Q: What is the target?

A: SdhE, an FAD assembly factor from Rhodobacterales. The binder is a nanobody.

Q: Which site does it cover, and what are the starting sequences?

A: It sits on a largely helical surface mixing hydrophobic and polar side chains.

Target: MTDVEINTLKRLRLRSWRRGMKEMDLILGSYADAHLADLDAGTIELYEEMLTENDQELYRWVSGQAAPPPRFAPLVSEITAHMSDGLNKSRSS

Starting binder: QVQLQESGGGLVQPGGSLRLSCAASGSTSIILLMGWYRQPPGKQREWVATILANGRPYYADSVKGRFAISRDNAKNTVYLQMNDLKPEDTAVYYCNALDGYQMSWGQGTQVTVSS

Co-folded model of the target and the binder:
């Protein structure tokens, strides 16, 4: 991994944890800690673009109050799945 | 929509322990985050701990190593085990929950740490 790639991941993790709202910090920061290093370069660029949205819009998308732009919909869906991982198995018996 | 009820507060000596509970009712969906805030006398409400639906906990620096948050998804209940309590932990402790991305708050439970 190049120095540019390492610095990009570090910067994006920091931005994910510094949203100014604790709940958004935890949503985005925990997603970034768990998944950011595994995303391909195109998805990393899309993630960085998503983080430039204002916090009110980003909260509305991840909270389900508004649909995200179509290009962000897969990322928002993955963030929601990350938050609830493991709960979908509770009814199998 | 989600209703939260805290319990377990009280008076305790420095170095003692308390366990707070918060039961959630009225939810028909996954509660994404459950957690605790506190409001010390004369100060603003401050974050204490949060636990995600997947069980991952997070803590404010001031309580790391002393407090432990857990949840029981079958009971829709979050717990805060508070050990090695200090006078500065004195506060009204509020449970919160993010359900369907709507933030809900409990009424609060008083914790007083005094000799």
């Amino acid at each position: 991994m190049t120095d540019v790639e390492i610095n990009t991941l570090k910067r994006l993790r920091l931005r994910s944890w510094r949203r100014g709202m604790k709940e958004m910090d935890l949503i985005l920061g925990s997603y970034a800690d768990a998944h950011l290093a595994d995303l391909d370069a195109g998805t990393i660029e899309l993630y960085e673009e998503m983080l430039t949205e204002n916090d009110q819009e980003l909260y509305r998308w991840v909270s389900g109050q508004a649909a995200p732009p179509p290009r962000f919909a897969p990322l928002v869906s993955e963030i929601t799945a990350h938050m609830s991982d493991g709960l979908n198995k509770s009814r199998s018996s | 929509q989600v209703q939260l009820q805290e319990s377990g507060g009280g008076l305790v000596q420095p170095g003692g322990s308390l366990r707070l509970s918060c039961a959630a009712s009225g939810s028909t969906s996954i509660i994404l985050l459950m957690g605790w805030y506190r409001q010390p006398p004369g100060k603003q409400r401050e974050w204490v701990a949060t636990i995600l639906a997947n069980g991952r906990p997070y803590y404010a620096d001031s309580v790391k190593g002393r407090f432990a948050i857990s949840r029981d998804n079958a009971k829709n209940t979050v717990y805060l085990q508070m050990n090695d309590l200090k006078p500065e932990d004195t506060a009204v402790y509020y449970c919160n929950a993010l359900d369907g991305y709507q933030m809900s708050w409990g009424q609060g439970t008083q914790v007083t740490v005094s000799s």

Numbering is sequential along each chain, not an antibody scheme. Structures and binding outcomes are all computed, not measured. Each step mutates the parent, the best binder so far.

Q: Would Asn54Arg/Tyr58Leu be expected to raise or lower binding?

A: Lower it sharply, by prediction. In the parent's CDR2, Asn54 hydrogen-bonds to the backbone of target His82, while Tyr58 rests against target Trp17, Leu26 and Ser30. The variant cannot be placed reliably, and either mutation could be responsible.

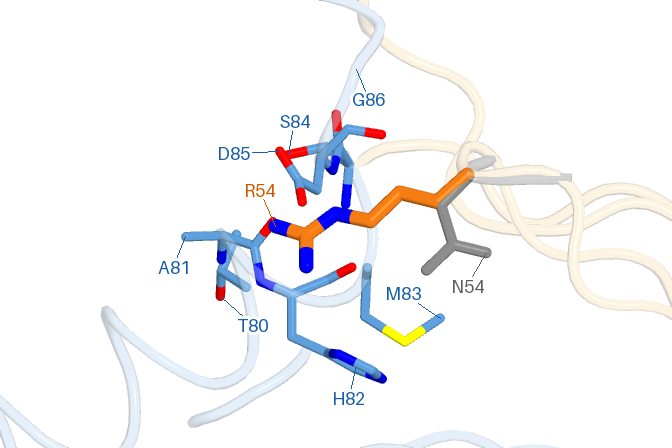
Asn54Arg on the parent's pose near target His82, Met83 and Ser84, with the old side chain gray, the new orange and target residues blue. In every panel, a dashed line is a polar contact in that particular model; the text counts only contacts that most of the models share.

Q: Does Leu33Arg/Leu52Val give the target a stronger partner?

A: No, a much weaker one is predicted, with no dependable pose. CDR1's Leu33 touches target Glu23, Leu26, Ile27 and Met83, and CDR2's Leu52 also meets Met83. Putting a charge into this mostly hydrophobic patch while shortening a neighbor plausibly spoils the packing.

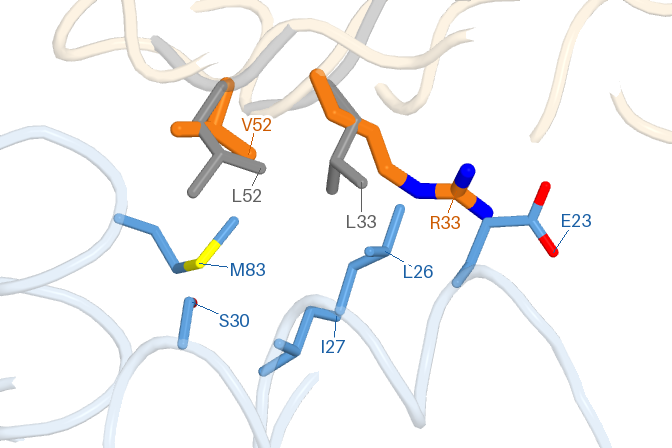
Leu33Arg/Leu52Val on the parent's pose beside target Glu23, Leu26, Ile27 and Met83.

Q: Would Arg56Lys/Tyr58Leu bind any differently?

A: Yes, more weakly in the prediction, and its placement is uncertain. CDR2's Arg56 only grazes target Ser30, Ala34 and His82, and lysine keeps its charge. Losing the ring at 58 seems the likelier cause, though it isn't tested alone.

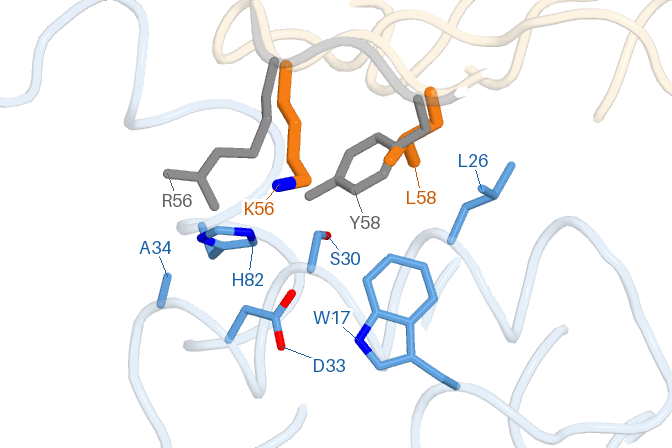
Arg56Lys/Tyr58Leu with target Trp17, Leu26, Ser30 and His82.

Q: How would binding shift with Asn54Phe?

A: It is expected to weaken. No trustworthy pose emerges, but phenylalanine's side chain cannot make asparagine's hydrogen bond to the backbone of target His82, which may explain the loss.

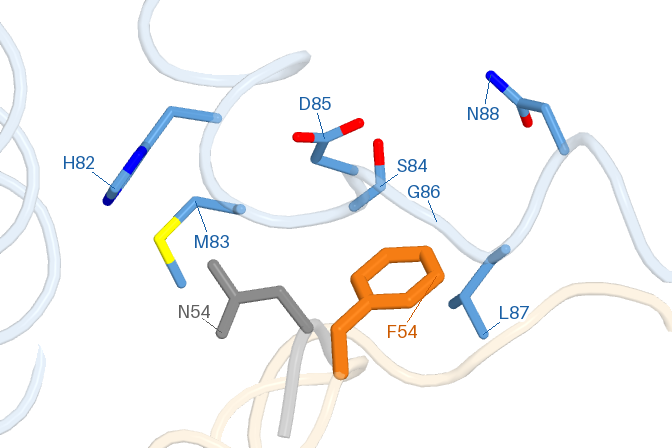
Asn54Phe on the parent's pose near target His82, Met83 and Leu87.

Q: What's the outcome of Asn54Asp/Tyr101Arg?

A: A large predicted reduction, with the pose unresolved. Aspartate is about asparagine's size but lacks its hydrogen-bond donor. In CDR3, arginine replaces a ring that skims target Tyr59, Trp61, Ser63 and Gln65. Either new charge could hurt.

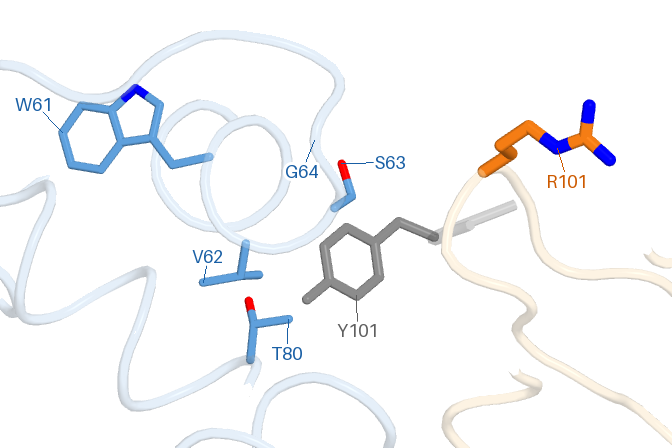
Tyr101Arg on the parent's pose near target Trp61, Val62 and Ser63.

Q: Tighter or looser after Ala53Trp/Arg56Ala?

A: Much looser, as modelled. CDR2's Ala53 only brushes target Met83 and Leu87, and Arg56's contacts are also faint. Tryptophan may be too bulky here, but without a credible pose the cause stays open.

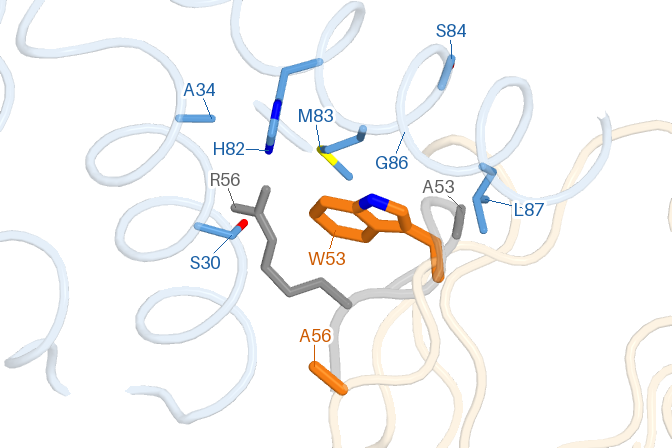
Ala53Trp/Arg56Ala with target Ser30, His82, Met83 and Leu87.

Q: Is Tyr58Phe predicted to raise or lower binding?

A: Raise it, as modelled. The ring stays against target Leu26 and Ser30 while letting go of Trp17, and binder Arg56 gains a hydrogen bond to target His82. The hydroxyl seems dispensable, and a less polar ring may suit Leu26 better. This becomes the parent.

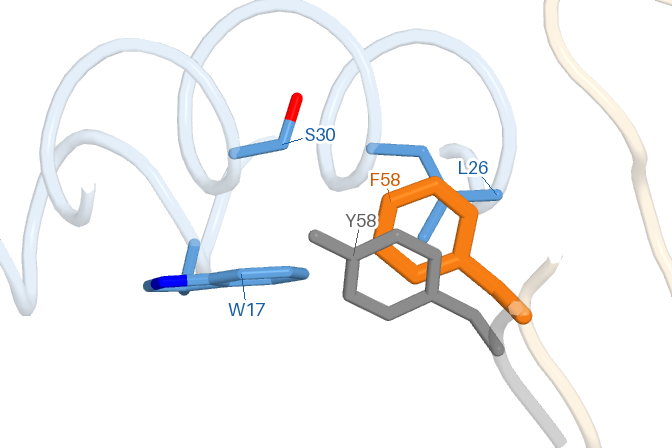
Tyr58Phe beside target Trp17, Leu26 and Ser30.

Q: Does Gly100Ser make a stronger partner?

A: No, a weaker one is expected. CDR3's Gly100 grazes target Tyr59 and Gln65, and serine merely grazes Ser63, Gly64 and Gln65. The binder shifts: its Trp47 reaches target Leu26, but its Leu32, Asn54 and Leu98 leave target Ser63, Ser84 and Met21, respectively. The loop may need glycine's flexibility.

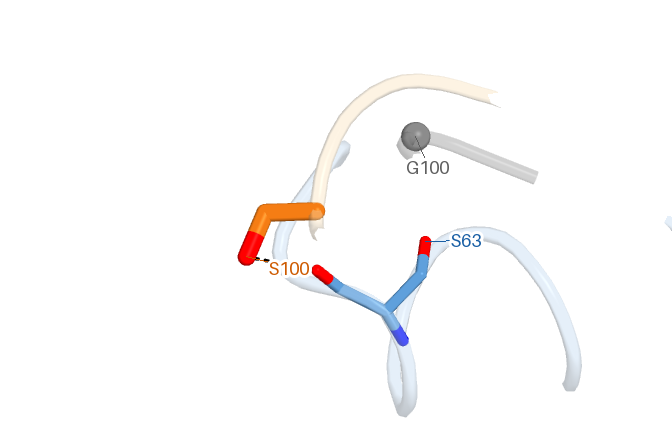
Gly100Ser near target Ser63, with the parent laid onto the new pose.

Q: Would Tyr101Ile make any difference?

A: Yes, predicted binding is weaker. In this parent, Tyr101 nestles against target Met21, Met24, Asp55, Gln56 and Tyr59, whereas isoleucine only skims Ser63 and Gln65. Binder Phe58 picks up target Trp17, but binder Arg56 loses its hydrogen bond to His82. A short, branched side chain apparently cannot replace the broad ring.

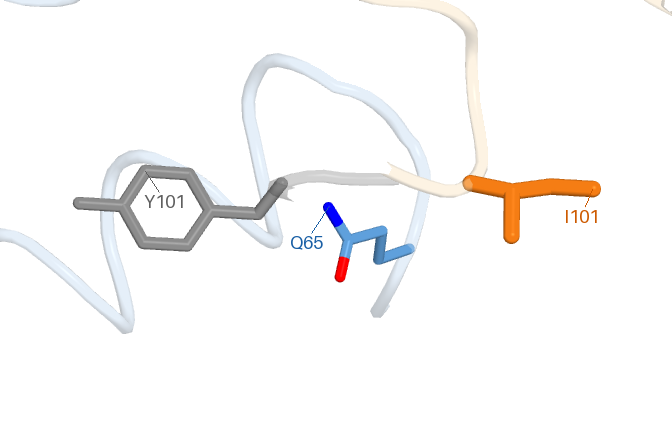
Tyr101Ile near target Gln65, with the parent laid onto the new pose.

Q: How would binding respond to Asn96Tyr?

A: It is predicted to weaken greatly. CDR3's Asn96 hydrogen-bonds to target Glu23. Tyrosine keeps that bond and adds packing, but the binder moves, perhaps to accommodate the ring. Its Leu32, Leu33 and Asn54 lose contacts with target Ser63, Glu23 and His82, respectively. New packing on target Leu87 and a salt bridge from binder Arg56 to target Asp33 don't compensate.

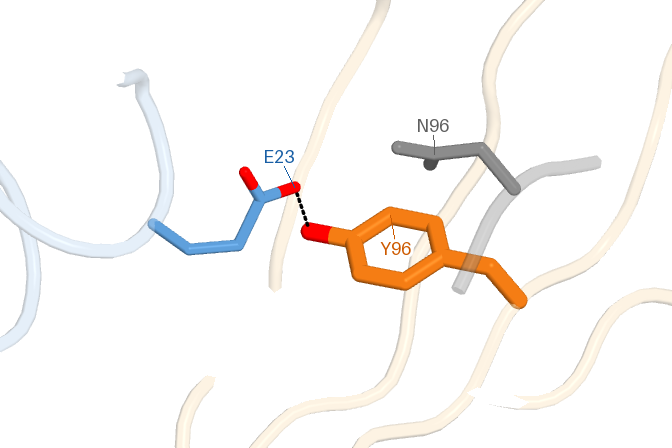
Asn96Tyr beside target Glu23.

Q: What comes of Leu52Phe/Met103Tyr?

A: A predicted improvement. Leu52 touches target Met83, while phenylalanine also covers Leu26 and Ile27. In CDR3, Met103 leans on target Glu23; tyrosine adds a hydrogen bond to it and reaches Met21. Binder Ala53 also gains a backbone hydrogen bond with target Met83. Both rings look well matched to their surroundings, though neither can take sole credit. Both enter the parent.

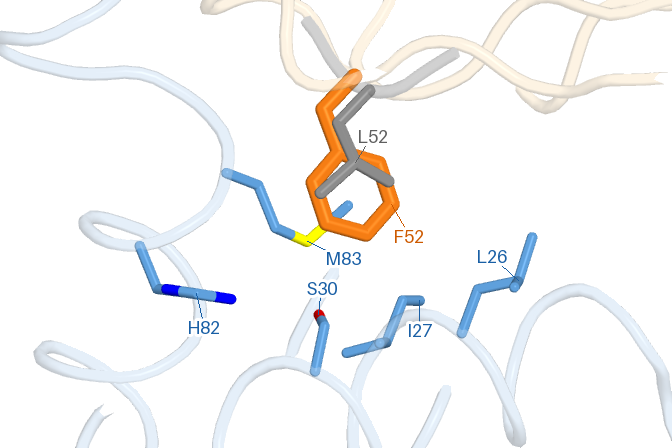
Leu52Phe among target Leu26, Ile27 and Met83.

Q: Tighter or looser with Leu32Trp/Ala53Leu?

A: Tighter, by prediction. CDR1's Leu32 contacts target Met83, while tryptophan spreads across Ser63, Thr80, Met83 and Ser84 and hydrogen-bonds to Ser63's backbone. Leu53 gives up alanine's backbone bond to Met83 and hardly touches the target. Binder Asn54 gains a bond to that backbone, and binder Leu33 leaves Met83. The contacts point to tryptophan, but the mutations aren't separated, and both are carried forward.

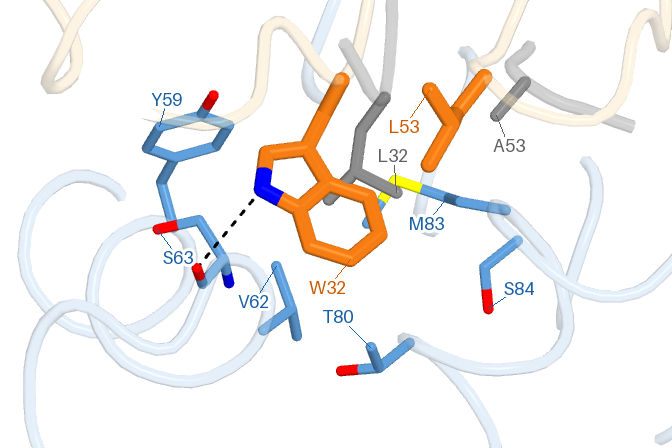
Leu32Trp/Ala53Leu with target Ser63, Thr80, Met83 and Ser84.

Q: Would Phe52Ser/Phe58Gln be expected to raise or lower binding?

A: Lower it steeply, in the prediction, leaving no reliable pose. The parent's rings together cover target Leu26, Ile27, Ser30 and Met83. Smaller polar side chains would presumably leave that greasy surface poorly covered.

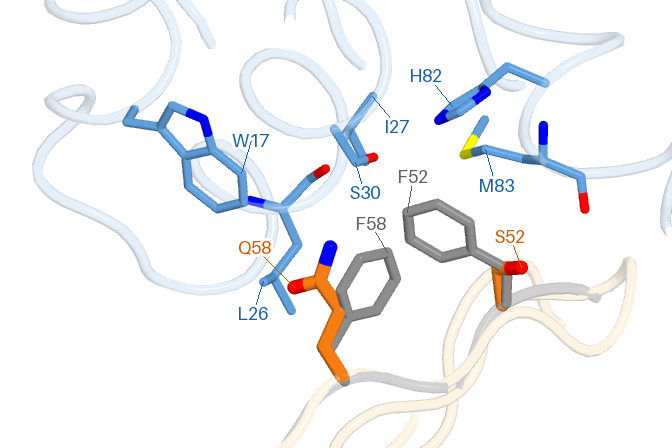
Phe52Ser/Phe58Gln on the parent's pose near target Leu26, Ile27, Ser30 and Met83.

Q: Is the binder a stronger partner with Leu33Trp/Leu98Ile?

A: No, it is modelled as far weaker. Tryptophan keeps Leu33's contacts with target Glu23 and Ile27 and adds Tyr59 and Met83. In CDR3, isoleucine retains Leu98's packing on target Met21, Glu23 and Tyr59 but loses its backbone hydrogen bond to Tyr59. Binder Asn96 also loses its bond to Glu23. Bulk at 33 or branching at 98 may disturb these bonds.

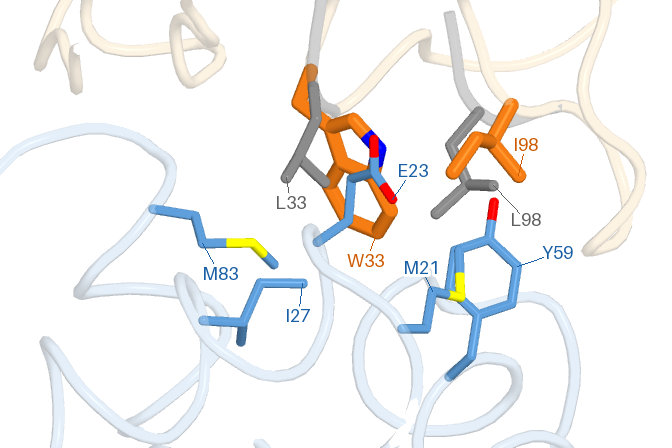
Leu33Trp/Leu98Ile with target Met21, Glu23, Ile27, Tyr59 and Met83.

Q: Would Leu33Tyr bind any differently?

A: Yes, far more weakly in the prediction, with no convincing placement. Leucine's spot against target Glu23 and Ile27 seems too cramped for a ring, which also fits the tryptophan result.

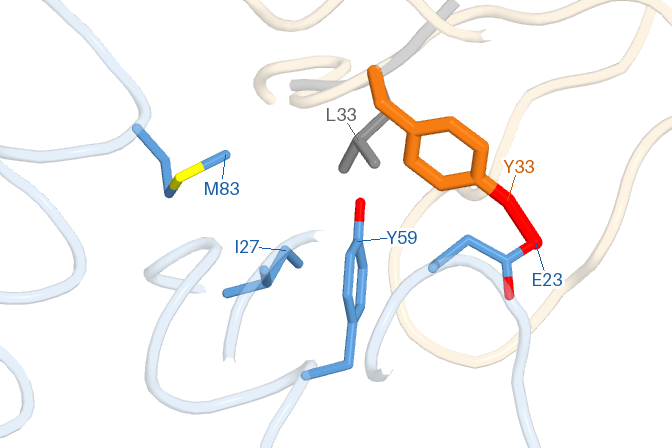
Leu33Tyr near target Glu23, Ile27, Tyr59 and Met83.

Q: How would binding shift with Arg56Met?

A: It is expected to stay about the same. Arginine and methionine both lie against target His82, suggesting that the charge matters little in this parent, which is retained.

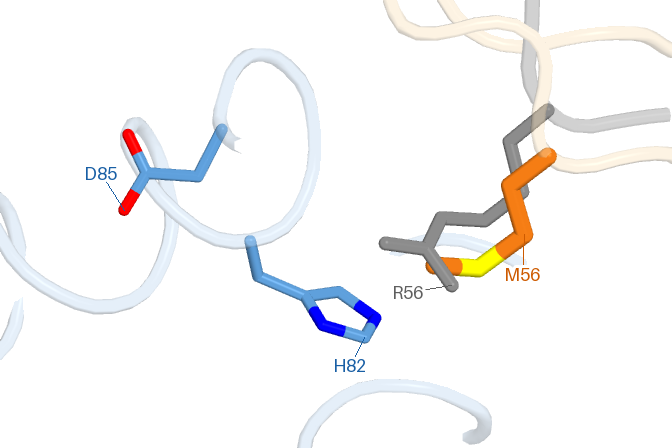
Arg56Met beside target His82 and Asp85.

Q: Which design is best overall?

A: The one carrying Leu32Trp/Leu52Phe/Ala53Leu/Tyr58Phe/Met103Tyr. Its interface is confidently modelled, and its predicted binding is far better than the starting binder's.

Final binder: QVQLQESGGGLVQPGGSLRLSCAASGSTSIIWLMGWYRQPPGKQREWVATIFLNGRPFYADSVKGRFAISRDNAKNTVYLQMNDLKPEDTAVYYCNALDGYQYSWGQGTQVTVSS

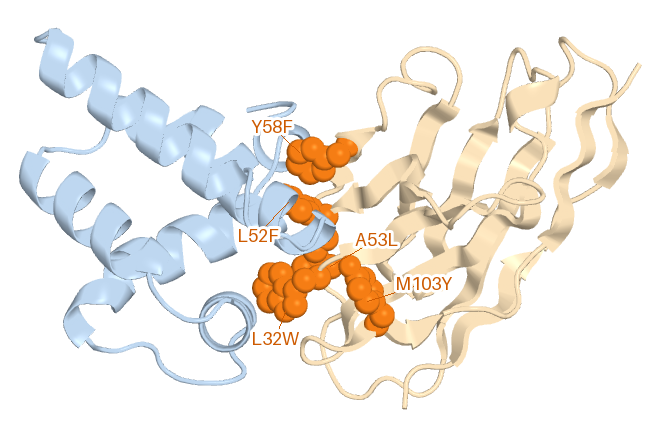
The final complex, with the target pale blue, the binder pale orange and side chains that differ from the start as orange spheres.

Q: What does this target want from a binder?

A: The predictions favor aromatic rings over its hydrophobic patches: binder Phe52 and Phe58 around target Leu26, Trp32 between target Ser63 and Met83, and Tyr101 against target Met21 and Tyr59. Framework Trp47 and Thr50 help cover Leu26. They also favor hydrogen-bond donors, with binder Tyr37, Asn96 and Tyr103 at target Glu23, and binder Asn54 along the target backbone around His82 and Met83. Binder position 56 accepts arginine or methionine.

Larger is not always better. The predictions favor keeping the binder's Leu33, Gly100 and, less certainly, Leu98. They argue against rings at binder positions 33, 54 and 96, and against removing those at 52, 58 and 101, although 52 and 58 lose theirs only in paired mutations.